Point mutations in a nanobody against a Burkholderiales lysozyme

Target, a lysozyme from Burkholderiales: MKKSLTFKQKAGGAVLAASATLVGTVATWEGTEYVPYRDIVGVLTVCQGYTGPGIVPGKVYTKAECDQLLVQELTHHGQGVLKCTKVPLNQNQYDALVSFTYNVGVGAYCGSTLVRKLNQGDYTGACNELRRWVYAGGKRVQGLANRREAERSLCLKPMPLPEPAEVA

Starting nanobody, numbered sequentially along the chain: DVQLVESGGGLVQPGGSLRLSCVASGFDVEFYRMGWVRQAPGKGLEWVSEITHFGYTHYADSVKGRFAISRDNAKNTLYLQMNRLKPEDTAVYYCARGEGPRGGYGYAGQGTQVTVSS

Predicted structure:
Amino acid sequence: MKKSLTFKQKAGGAVLAASATLVGTVATWEGTEYVPYRDIVGVLTVCQGYTGPGIVPGKVYTKAECDQLLVQELTHHGQGVLKCTKVPLNQNQYDALVSFTYNVGVGAYCGSTLVRKLNQGDYTGACNELRRWVYAGGKRVQGLANRREAERSLCLKPMPLPEPAEVA
Amino acid sequence: DVQLVESGGGLVQPGGSLRLSCVASGFDVEFYRMGWVRQAPGKGLEWVSEITHFGYTHYADSVKGRFAISRDNAKNTLYLQMNRLKPEDTAVYYCARGEGPRGGYGYAGQGTQVTVSS
């Protein structure tokens, strides 16, 4: 099978894993609900919005348990990011885009002008697209603007790629 | 253009089964939370089921154990298997695309009528 592999797609290592910084940042932006609740349609939900299997109603979850679930969910979102990203990402770009995608969803990410610019090799233009994602319910939301600027700043932060010996 | 086309509805006796299909175009169902909502005659919309991008499934209490949601990413199609149908399941069924992980759903197409009657 012929596959075009980039360092990130081939490596799959620590660069693709949720960093401690990403976990902490997303937990801060999303908030944490330690006791399961049912959302407006009745879906059992806990921690930073986890709705997968194994939620125990009435249980008080610990920070460590919520962090473990968040790492799992961030890994899933990261896989979605990489499915529609055709260019290499460094850890800062990966973390920023996964944080963004956790908020807006994989479908919105993959269909965005951000991804189109990114796949054309315009990394700076792609990071700057984050500024546009500041609306909820048709209104500009300052909390989203603050989050997007933090994510944009991280996206633009320089970082060299890992040494090739780690991959070879 | 985003389109969703529901099919597979019909008239069925209580206890019977139907499988609804929803063919999507203009986007990949693989990347979205997808769901079914229904509207009984003279009633408001009722959420029925969803499948998340990652494959987690959720059901309204009224259909748990009787309905099963699934999707086929290669065919870009969402399904709802409905078993042990009851008269109160009579409704127009709409498939819908979630807007973000926590957002609401949109409508697509005209839906498909399910009538459960003896």

All structures and binding changes here come from a model's predictions, not from measurements.

Mutant 1. P101W replaces a proline in the binder's glycine-rich stretch that rests against target V104 and G105. Against the baseline, here the starting design, P101W is predicted to make a much poorer binder. The mutant has no reliable placement on the target. The indole may be too bulky, or the chain may need proline's rigidity. P101 stays.

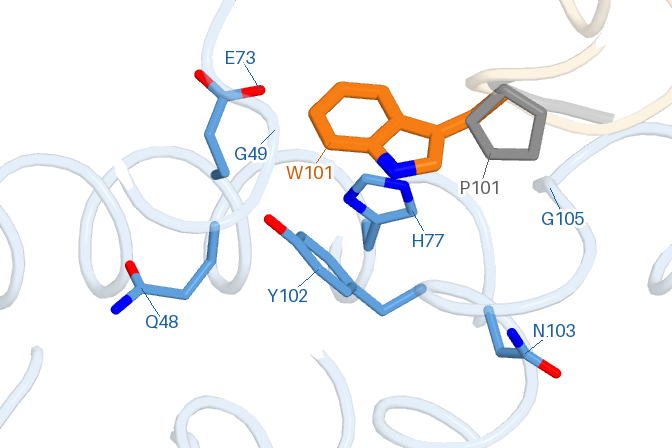
P101W near target Q48, G49, Y102, N103 and G105, with the old side chain gray, the new one orange and target residues blue. Only one of the repeated predictions is pictured each time, with dashes for its possible hydrogen bonds; the text counts only contacts that most of the models share.

Mutant 2. R102N changes the next binder residue, an arginine lying against target G49. The modelled interface after R102N is plausibly far less stable. No trustworthy binding mode emerges, so the asparagine's contacts are unknown. Its shorter reach and lack of charge are both possible causes. R102 stays.

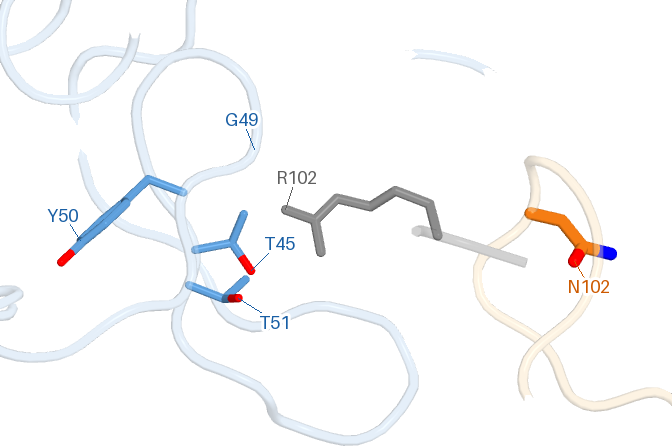
R102N laid onto the earlier design's pose, with target T45, G49, Y50 and T51.

Mutant 3. G100R puts a long, charged side chain on a binder glycine that only grazes target V104. The predicted affinity flag for G100R reads flat. The arginine hydrogen-bonds to the backbone of target N103, a gain perhaps offset by the cost of ordering a flexible side chain. The baseline keeps G100.

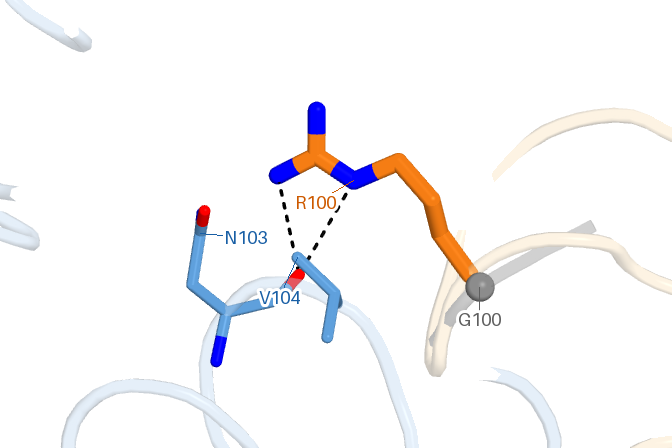
G100R beside target N103 and V104.

Mutant 4. F31E swaps a CDR1 aromatic for an acid. F31 sits against target K83, V106 and C110, and shares a backbone-to-backbone hydrogen bond with G107. Relative to the baseline, F31E is predicted to weaken binding. The complex is too uncertain to assign contacts. Glutamate could in principle pair with K83, but it probably covers this largely nonpolar patch poorly. F31 stays.

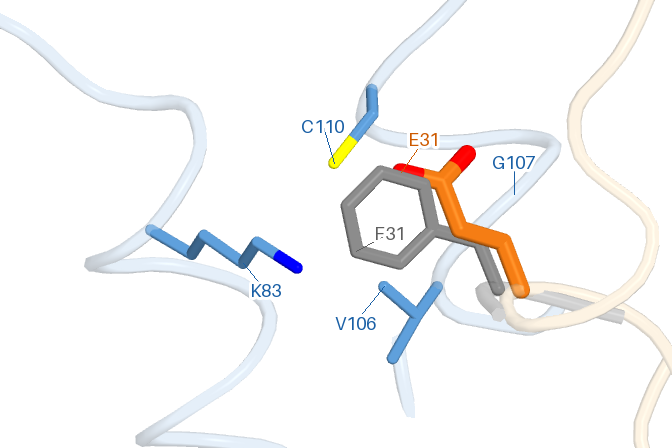
F31E with target K83, V106, G107 and C110.

Mutant 5. E30R reverses the charge of binder E30, a CDR1 residue that forms a salt bridge with target K83. After E30R, the interface is expected to be much less stable. The model cannot dock the mutant with confidence. A likely reason is that attraction to the lysine turns into repulsion. The binder keeps E30.

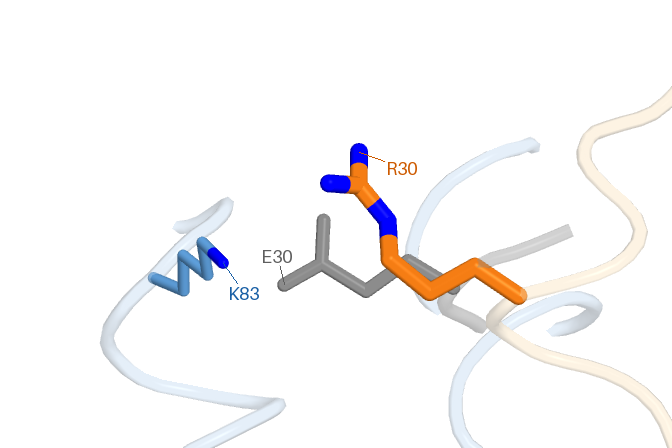
Binder E30R beside target K83.

Mutant 6. H53Y enlarges a CDR2 ring that contacts target V106. For H53Y, the predicted affinity flag is up. Y53 keeps the V106 contact and also reaches target G80, although binder F31 loses its packing against C110. Glycine leaves an open spot on the surface of the target helix, which the longer ring plausibly fills. H53Y enters the baseline.

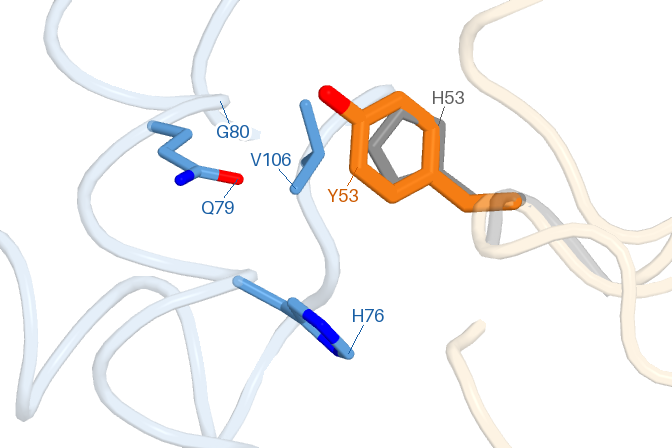
H53Y with target H76, Q79, G80 and V106.

Mutant 7. R102M removes the charge from binder R102, which in the current baseline forms a salt bridge with the target's own E30. Against that baseline, R102M is predicted to leave a far poorer binder. No dependable pose results. Methionine retains much of arginine's length, so together with R102N this suggests that the charged guanidinium group is what matters. R102 stays.

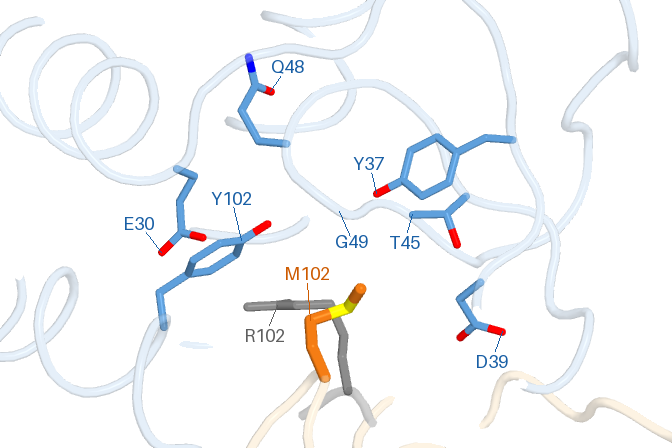
Binder R102M near target E30, Y37, D39, Q48, G49 and Y102.

Mutant 8. E50W places a large aromatic at binder E50, a CDR2 residue in marginal contact with target V43. The computed interface after E50W is plausibly much less stable. The mutant's position on the target is unresolved, and the faint original contact does not explain so large a loss. Tryptophan may crowd the neighboring binder residues. E50 stays.

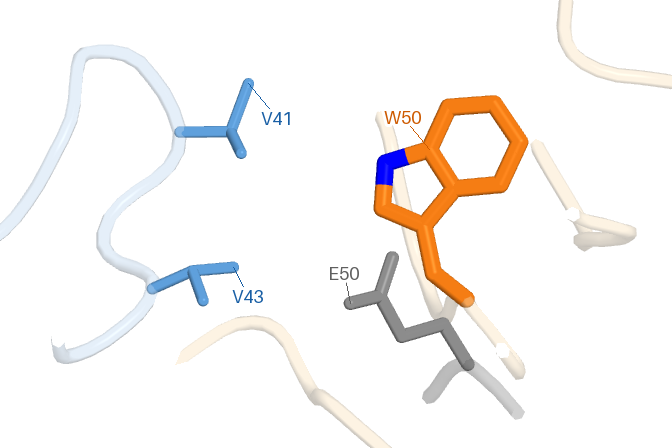
E50W beside target V41 and V43.

Mutant 9. Y56A trims a CDR2 tyrosine to a methyl group. Y56 lies along the target loop of Y50, T51, G52 and P53, and both touches and hydrogen-bonds to target E73. The predicted affinity flag for Y56A is sharply down. The model finds no convincing arrangement of the two chains, probably because alanine can neither cover the loop nor supply the hydroxyl. Y56 stays.

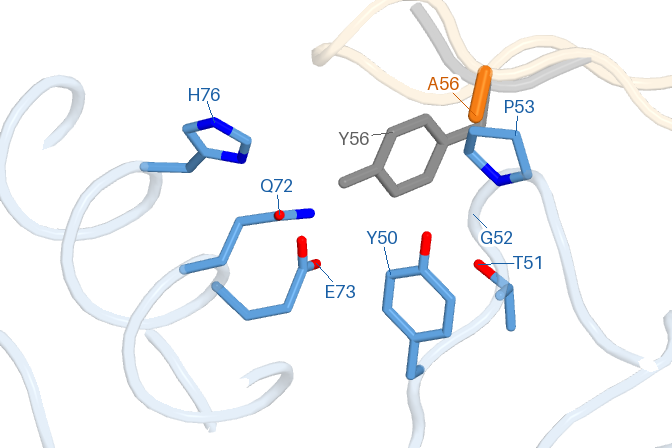
Y56A laid onto the earlier design's pose, with target Y50 through P53, Q72, E73 and H76.

Mutant 10. E30L puts a nonpolar side chain in place of the CDR1 glutamate that pairs with target K83. Compared with the baseline, E30L is predicted to give a poorer binder. Leucine merely brushes K83, and binder Y56 loses its packing against target E73. The drop is smaller than with E30R, as expected if removing an attraction costs less than replacing it with repulsion. The glutamate stays.

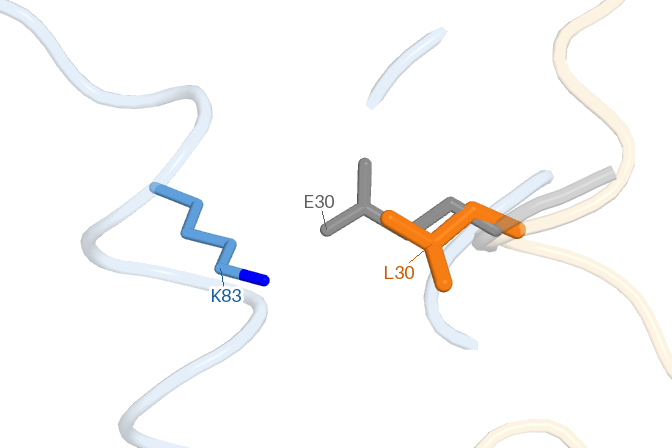
Binder E30L beside target K83.

Mutant 11. H58R lengthens a CDR2 residue that rests on target V43 and T51 and hydrogen-bonds to the T51 backbone. The interface after H58R is modelled as far less stable. Arginine keeps these contacts and even adds a hydrogen bond to T51, but binder Y56 loses its packing against target Y50, T51 and E73. The longer side chain seems to gain its bond at the cost of unseating an important neighbor. H58 stays.

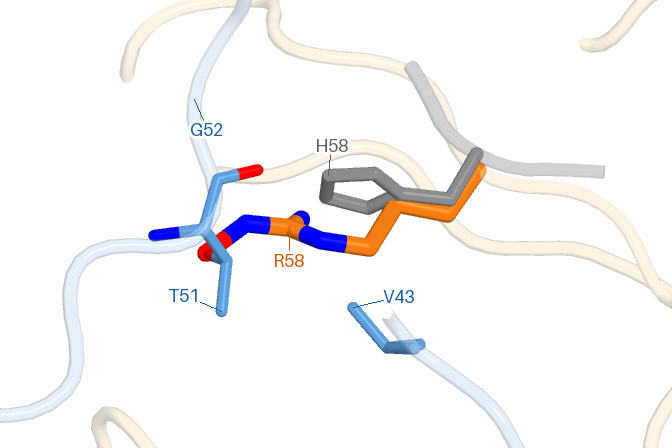
H58R with target V43, T51 and G52.

Mutant 12. Y53Q replaces the CDR2 ring that covers target G80 and V106 with a flexible amide. Predicted affinity for Y53Q is flagged as far lower. The pose is too doubtful for contacts to be read. Glutamine can form hydrogen bonds, but presumably cannot stand in for a broad, rigid ring on this surface. Y53 stays.

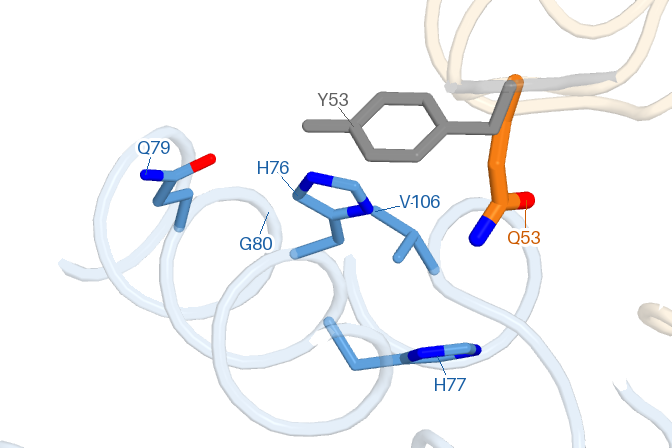
Y53Q with target H76, H77, Q79, G80 and V106.

Mutant 13. Y32W widens a CDR1 aromatic that lies against target G107 and hydrogen-bonds to its backbone. Against the baseline, Y32W is predicted to make a better binder. W32 gives up the hydrogen bond but covers both G107 and A108. Elsewhere, binder R102 now touches target Y102 and bonds to its backbone, while binder Y56 loses its packing against target Y50. The broad indole probably suits these two small residues, though the shift at R102 may also contribute. Y32W joins H53Y in the baseline.

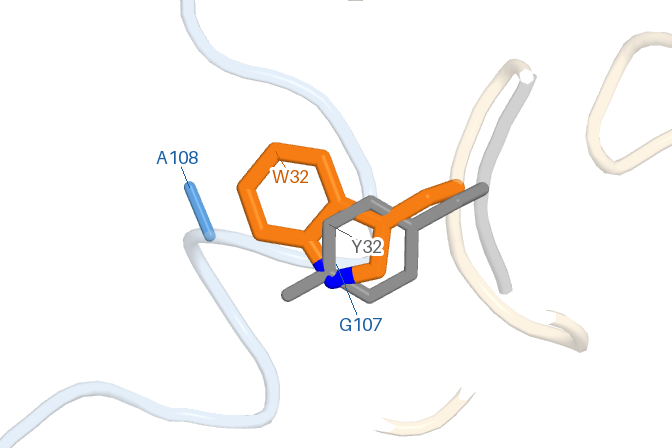
Y32W beside target G107 and A108.

Mutant 14. F54S exchanges a CDR2 phenylalanine, which leans on target H76 and H77, for a small polar residue. The modelled interface after F54S is plausibly more stable. S54 hydrogen-bonds to target E73 and H76 and still touches H76. Binder Y53 trades its packing against G80 for H76 and H77, and gains a bond to the H76 backbone. Binder R102 loses its packing against target G49 and Y102. Serine appears both to match this polar helix face and to make room for the tyrosine. F54S is carried forward.

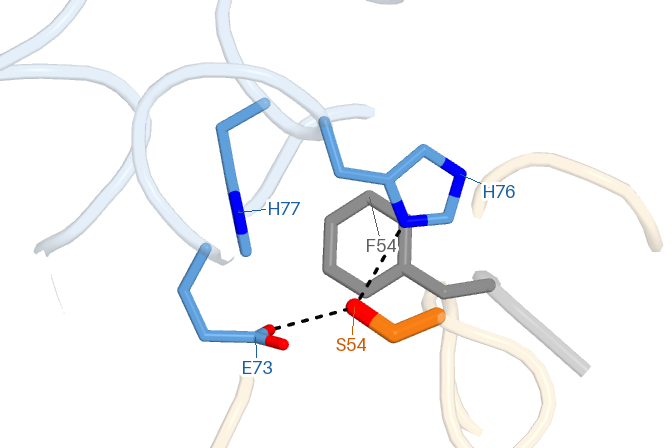
F54S with target E73, H76 and H77.

Mutant 15. Y53D substitutes a short acid for binder Y53, which now contacts target H76, H77 and V106 and hydrogen-bonds to the backbones of H76 and G80. The predicted affinity flag for Y53D is down. D53 makes only a hydrogen bond from its backbone to H76, and binder S54 loses its own bond to that histidine. Binder K64 also comes close to the like-charged target R38. Lost ring packing is the likely cause, perhaps compounded by this repulsion. Y53 stays.

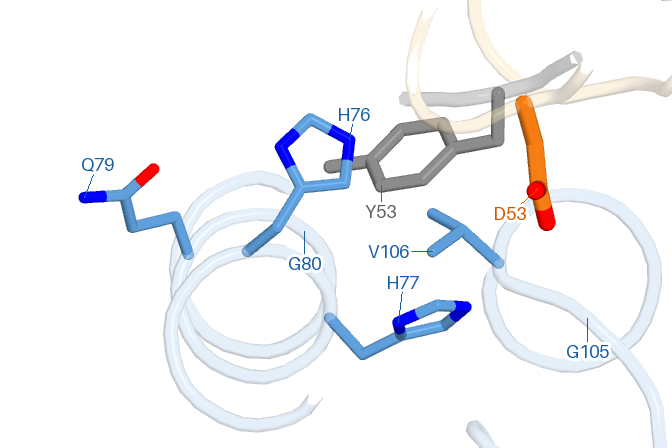
Y53D with target H76, H77, Q79, G80, G105 and V106.

Mutant 16. S54H puts an imidazole in place of the CDR2 serine that hydrogen-bonds to target E73 and H76. Relative to the baseline, S54H is predicted to bind much more weakly. H54 touches H76 but makes neither bond, and binder Y53 loses its packing against H76 and H77 along with its bond to the H76 backbone. As with phenylalanine, a ring at position 54 seems to keep Y53 off these histidines. S54 stays.

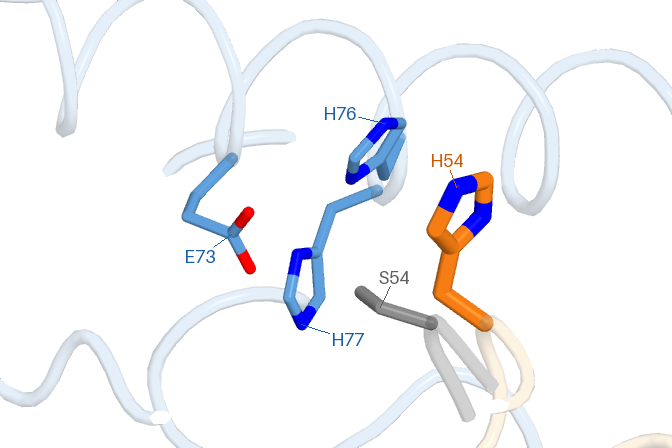
S54H with target E73, H76 and H77.

Mutant 17. Y53L puts an aliphatic side chain where binder Y53 meets target H76, H77 and V106 and bonds to the H76 and G80 backbones. After Y53L, the interface is expected to be far less stable. Leucine touches the same three residues and bonds to H76 through its own backbone, but the bond to G80 is gone. Binder S54 loses its bond to H76, and binder R102 its salt bridge with target E30. Nonpolar contact alone thus seems insufficient, although the contacts do not clearly explain why leucine fares worse than aspartate. Y53 stays.

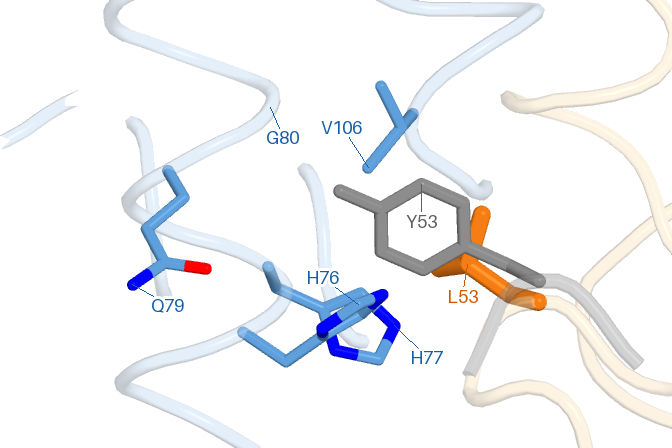
Y53L with target H76, H77, Q79, G80 and V106.

The best design overall is H53Y+Y32W+F54S. It is predicted to bind far better than the starting nanobody, and its interface is modelled with confidence.

Final sequence: DVQLVESGGGLVQPGGSLRLSCVASGFDVEFWRMGWVRQAPGKGLEWVSEITYSGYTHYADSVKGRFAISRDNAKNTLYLQMNRLKPEDTAVYYCARGEGPRGGYGYAGQGTQVTVSS

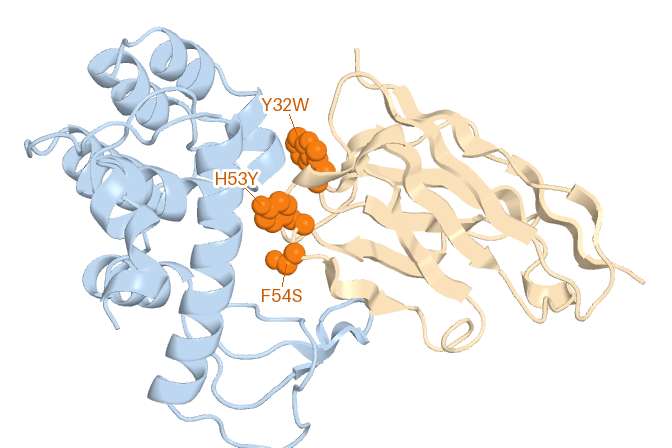
The whole final complex, with the target pale blue, the binder pale orange and the changed side chains W32, Y53 and S54 as orange spheres.

Against this lysozyme, the predictions favor aromatic side chains laid over small residues and exposed backbone. In CDR1, F31 covers target K83, C84, V106 and C110, and tryptophan at 32 spans target G107 and A108. In CDR2, tyrosine at 53 combines packing with hydrogen bonds to the helix backbone at target H76 and G80, while Y56 covers the target loop from Y50 to P53 and bonds to Q72 and E73. Between them, position 54 does best with a small hydrogen-bonding residue, serine among those tried. Binder H58 and the framework residue W47, which no mutant tests, cover the area around target V43, and binder P101 fits against target N103 to G105.

The predictions also favor two charge pairs: an acid at binder position 30 facing target K83, and arginine at binder position 102 facing target E30. They disfavor neutralizing either charge or reversing the first, removing the rings at 31, 53 or 56, and placing tryptophan at 50 or 101. They also argue against side chains that disturb a neighboring tyrosine, as a ring at 54 and arginine at 58 appear to do.